The target is a zinc finger CGNR domain-containing protein from Denitrobaculum tricleocarpae.

Target sequence: MLSERHRLMESGVAGLTAEDLIGGHACLDFVNTAGGGGKSRDLDRMVSYELLANWAELAGLLTAREAASLRRLAKVSPDAAVSALKQTLRFREDLYACLMALATDGVVPAESWQAITSQMTQCLAASHLKRGPSAFTRAIELEDGELDTILLRIGLLANDLLLSDDLRRLKNCDRCSWLYLDRSKGGRRRWCSMRACGNRAKVQRFAERQRD

Starting nanobody, numbered sequentially along the chain: QVQLQESGGGLVQAGGSLRLSCAASGRTFSLYVMGWFRQAPGKEREFVATIDLDGGTTYYTDSVKGRFTISRDNAKNTVYLQMNSLKPDDTAVYYCAASRYSLSPLWLFLGYHYWGQGTQVTVSS

All structures and effects on binding here are a model's predictions, not measurements.

In this model, R100I, in the binder's CDR3 loop, appears to leave it better at binding the target. The arginine hydrogen bonds to the backbone of target L21, whereas isoleucine packs against that leucine, which may suit a hydrophobic neighbor better. Binder H113 also gains a hydrogen bond to the backbone of target A59, though a salt bridge from binder E44 to target R65 disappears. This variant becomes the working design.

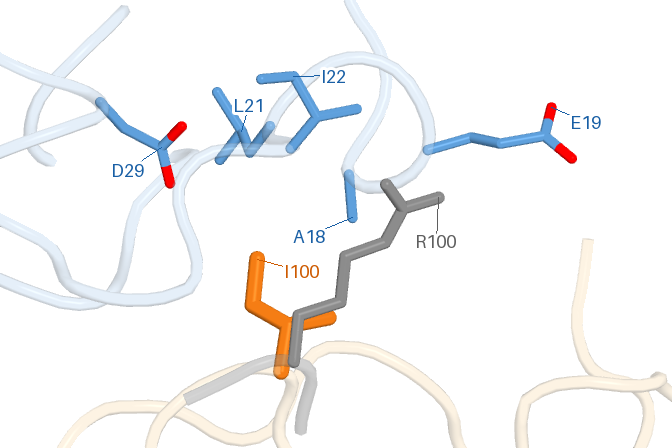
R100I beside target A18, E19, L21, I22 and D29, with the old side chain in gray, the new one in orange and target residues in blue. The close-ups each come from a single predicted structure, whose polar contacts are dashed; a bond that most other predictions lack is treated as absent in the text.

Predicted binding after S102P/L110S, both in CDR3, improves. Position 102 trades a hydrogen bond to target R183 for packing on target H25, and proline may also stiffen the loop. Position 110 gives up its contacts with target L61 and L157, while binder P105 gains a backbone hydrogen bond with target R138. This variant alone cannot divide the credit, and both substitutions are carried forward.

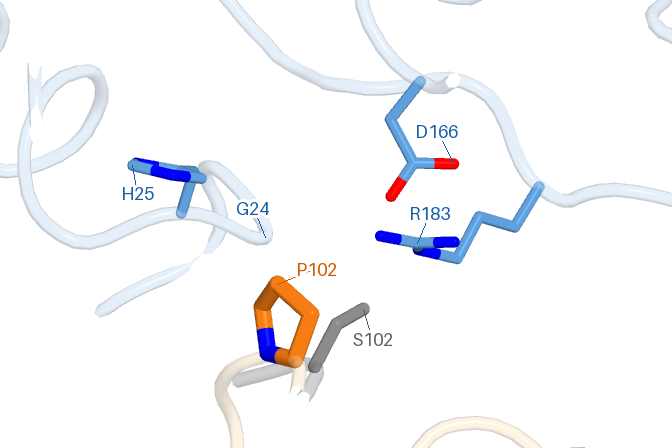
S102P with target G24, H25, D166 and R183.

If the reversion I100R were made, binding would probably be compromised. Isoleucine rests against target L21, but the arginine only grazes L21 and G24. Binder Y101 and H113 also lose their packing on target A59 and A18, respectively, so position 100 may help seat its neighbors. Isoleucine stays.

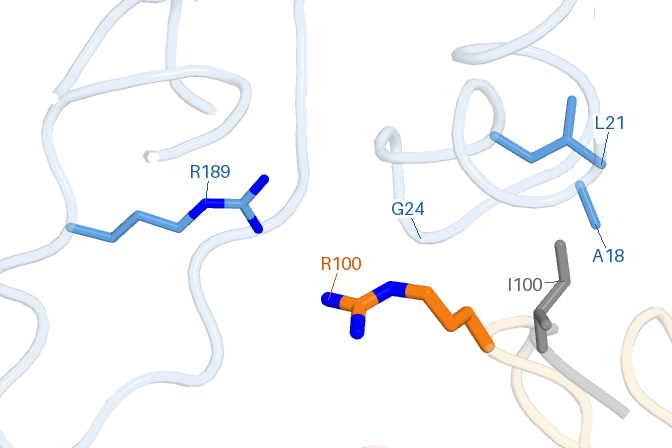
I100R with target A18, L21, G24 and R189.

When F109Y/Y114N is introduced into the working design, predicted binding is weakened. Binder F109 lies against target G132, P133 and T137, while binder Y114 packs on target A18 and E19 and hydrogen bonds to the E19 backbone. Neither replacement keeps a stable contact. An added hydroxyl at one CDR3 site or a lost ring at the other could be responsible, and the pair is dropped.

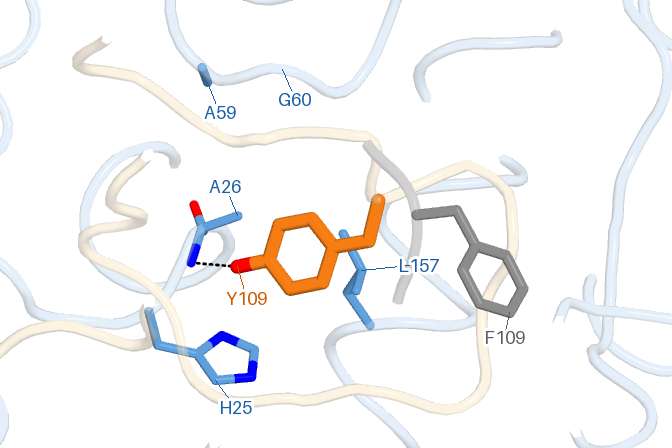
F109Y, with the old binder laid onto the new pose, near target H25, A26, A59, G60 and L157.

The model estimates that L106Q/H113Q, also in CDR3, greatly diminishes binding. Binder L106 packs on target R153 and L157, but glutamine lies against target R138 instead. At 113, glutamine still touches target A18 but lacks histidine's hydrogen bond to the backbone of target A59. The whole binder shifts, losing contacts with target R183 and picking up others around P133. Either substitution might drive this, and neither is kept.

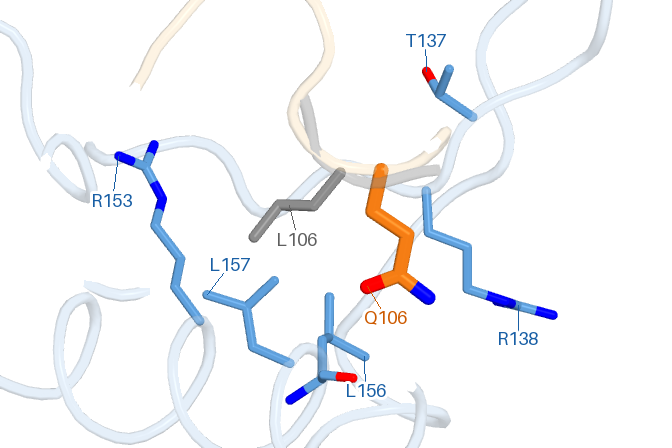
L106Q with target T137, R138, R153, L156 and L157.

The reversion P102S appears to leave the binder worse at binding in the model. Serine forms hydrogen bonds to target D166 and R183, yet proline, which simply packs on target H25, is preferred. Exposed hydrogen bonds compete with water and may be worth less than a snug ring in a more rigid loop. This suggests that proline contributed to the earlier paired gain, and it remains.

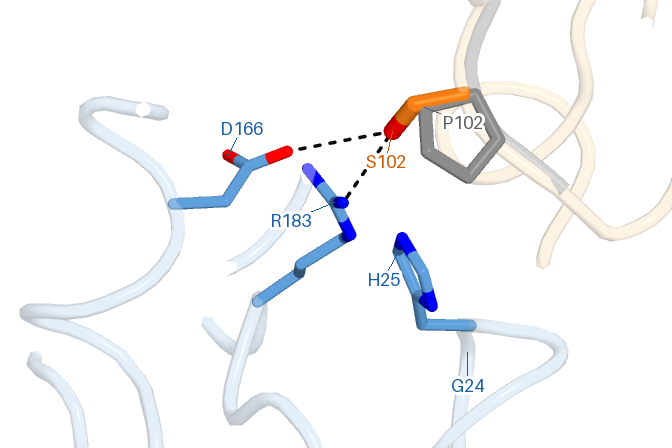
P102S with target G24, H25, D166 and R183.

Predicted binding after L106E deteriorates sharply. The leucine's packing on target R153 and L157 is replaced by nothing that can be read, because the model cannot place this variant with confidence. A nearby arginine might seem to invite glutamate, but burying a charge against L157, close to the target's acidic D160, is plausibly too costly. The working design keeps its leucine.

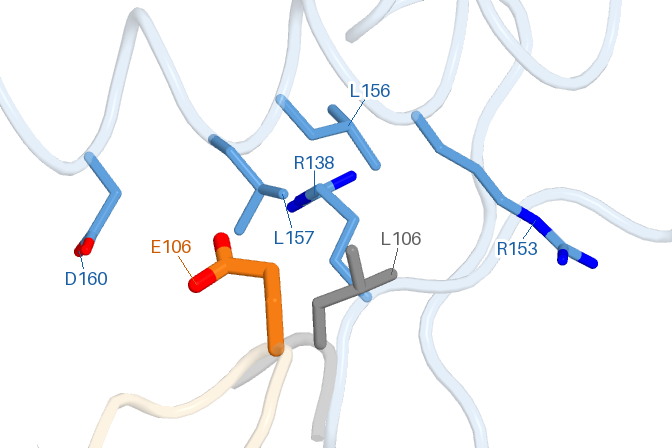
L106E with target R138, R153, L156, L157 and D160.

With I100K, binding would probably suffer. Lysine still packs on target L21 and adds hydrogen bonds to the backbone of target A18 and L21, so the local contacts do not explain the drop. Farther along the loop, binder P105 loses its backbone bond with target R138, and binder W107 leaves target G60. As with arginine, a long, charged side chain may seat the loop less well, and isoleucine is retained.

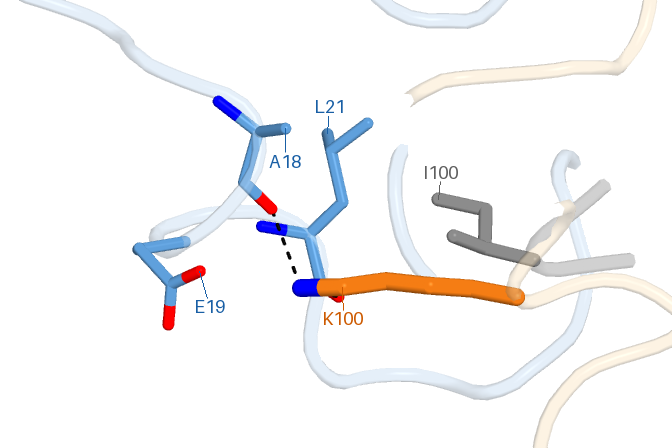
I100K with target A18, E19 and L21.

Introducing P105I into the working design leaves predicted binding essentially unchanged. Both residues make the backbone hydrogen bond with R138, on a strand of the target, which suggests that the main chain matters most at this CDR3 position. Isoleucine adds packing on target T137, but the bond from binder S104 to target D160 is lost, perhaps canceling the benefit. Proline stays.

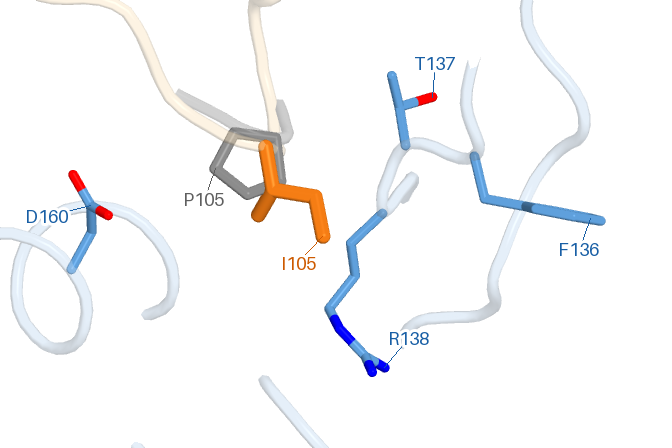
P105I with target F136, T137, R138 and D160.

The model estimates that W107F boosts binding. In the middle of CDR3, tryptophan touches target A26, G60, L61 and L157, while phenylalanine keeps just the leucines. The shorter list of contacts does not explain the gain, but a smaller, wholly nonpolar ring may fit against these hydrophobic side chains with less strain. F107 joins the working design.

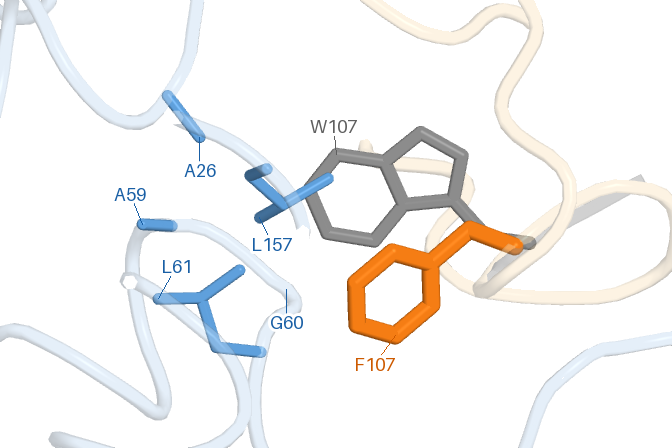
W107F with target A26, A59, G60, L61 and L157.

In this model, H113F appears to leave the binder far worse at binding. Histidine packs on target A18 and A59 and hydrogen bonds to the A59 backbone, whereas the phenylalanine variant yields no reliable arrangement of the complex. Phenylalanine has a ring but cannot donate that bond, a likely reason for the loss. Histidine is kept.

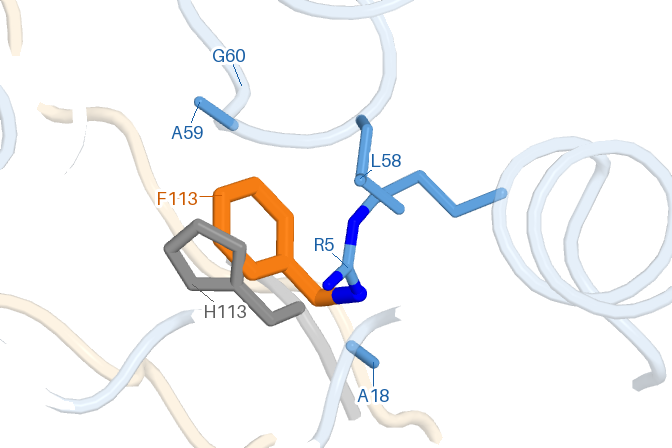
H113F with target R5, A18, L58, A59 and G60.

Predicted binding after L53W, in CDR2, remains comparable. The leucine packs on target R183, while tryptophan only brushes target R169. Binder Y32 takes over from binder L31 against R183, so this part of the interface seems able to rearrange at little cost. The substitution is not adopted.

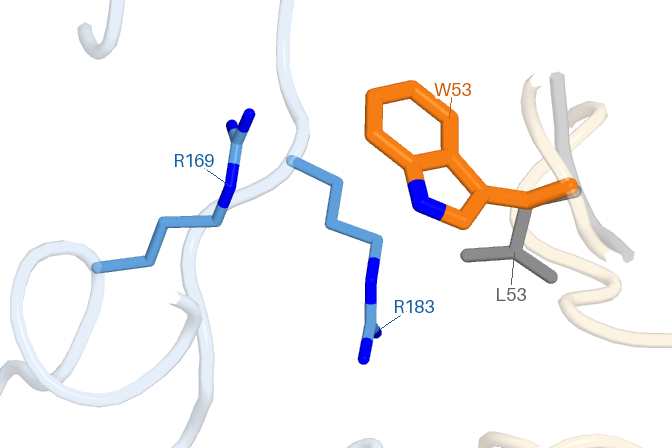
L53W with target R169 and R183.

If I100R were made now, with F107 in place, binding would again probably be compromised. This time arginine both packs on target L21 and hydrogen bonds to its backbone. Even so, binder Y101 and H113 once more lose their packing on target A59 and A18, supporting the idea that the cost falls on neighboring contacts. The working design is unchanged.

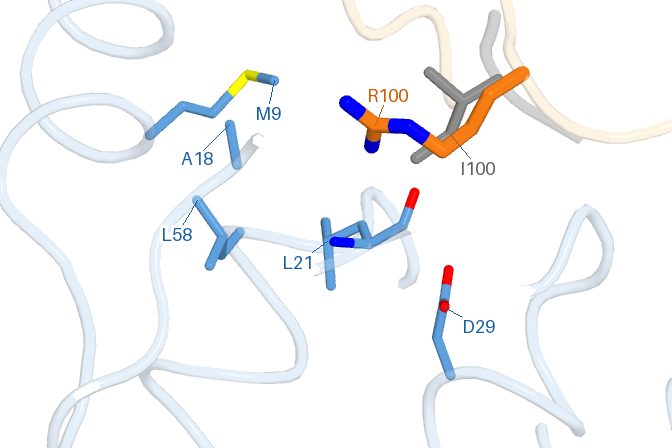
I100R with target M9, A18, L21, D29 and L58.

When F109L is introduced into the working design, predicted binding is severely weakened. Phenylalanine spreads across target G132, P133, A135 and T137, but leucine reaches only P133. The backbone bonds from binder Y60 to target S134 and from binder P105 to target R138 vanish too, and a new salt bridge between binder D62 and target R131 does not compensate. Hydrophobicity alone seems insufficient where a broad, flat ring fits, so F109 remains.

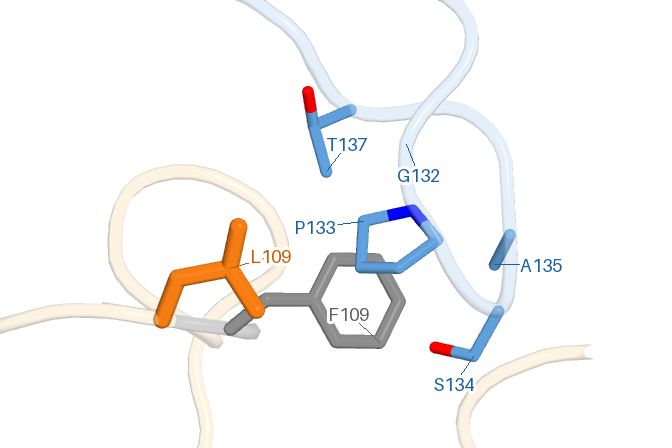
F109L with target G132, P133, S134, A135 and T137.

The model estimates that L31D/L53W, in CDR1 and CDR2, makes no real difference to binding. Both leucines pack on target R183. The aspartate hardly reaches that arginine and forms no salt bridge, while the tryptophan now lies against target R169 and R183. The small loss and gain may offset each other, and the pair is not carried forward.

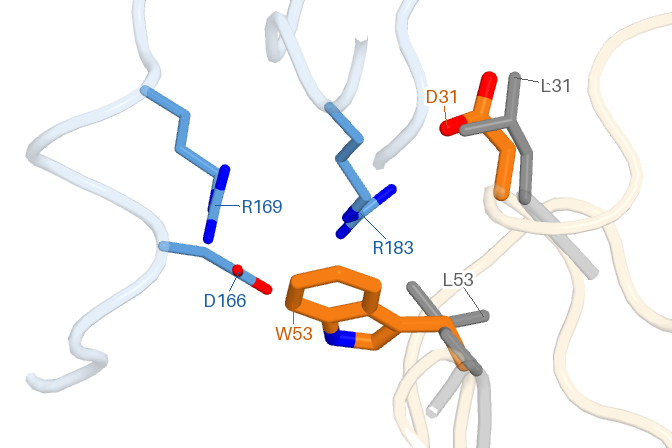
L31D/L53W with target D166, R169 and R183.

The best design overall is therefore R100I/S102P/W107F/L110S. It is predicted to bind far better than the starting nanobody, with moderate confidence in the modelled interface.

Final sequence: QVQLQESGGGLVQAGGSLRLSCAASGRTFSLYVMGWFRQAPGKEREFVATIDLDGGTTYYTDSVKGRFTISRDNAKNTVYLQMNSLKPDDTAVYYCAASIYPLSPLFLFSGYHYWGQGTQVTVSS

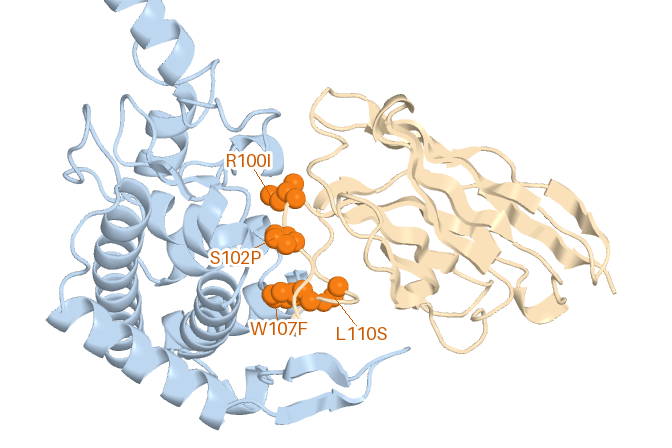
The final complex, with the target in pale blue, the binder in pale orange and side chains that differ from the start as orange spheres.

For this target, the predictions favor a binder whose CDR3 carries the interface with well-fitted, mostly nonpolar side chains. That means isoleucine at 100 against target L21, proline at 102 against target H25, leucine at 106 against target R153 and L157, and phenylalanine at 107 against target L61 and L157. Position 109 is best served by phenylalanine across the target's G132 to T137 stretch, and 113 by histidine, which can bond to the backbone of target A59.

Binder Y101 on target G24 to D29 and binder Y114 on target A18 and E19 also look worth preserving, though Y101 was never varied and Y114 changed only in a pair. Binder positions 31, 53 and 105 appear more forgiving, and the separate effect of serine at 110 is unknown.

The predictions argue against a positive charge at 100, serine at 102, a negative charge at 106, the bulkier tryptophan at 107, leucine at 109 and phenylalanine at 113. They also caution against choosing a side chain just for its extra hydrogen bonds, since at 100 and 102 the residue that simply packs is preferred.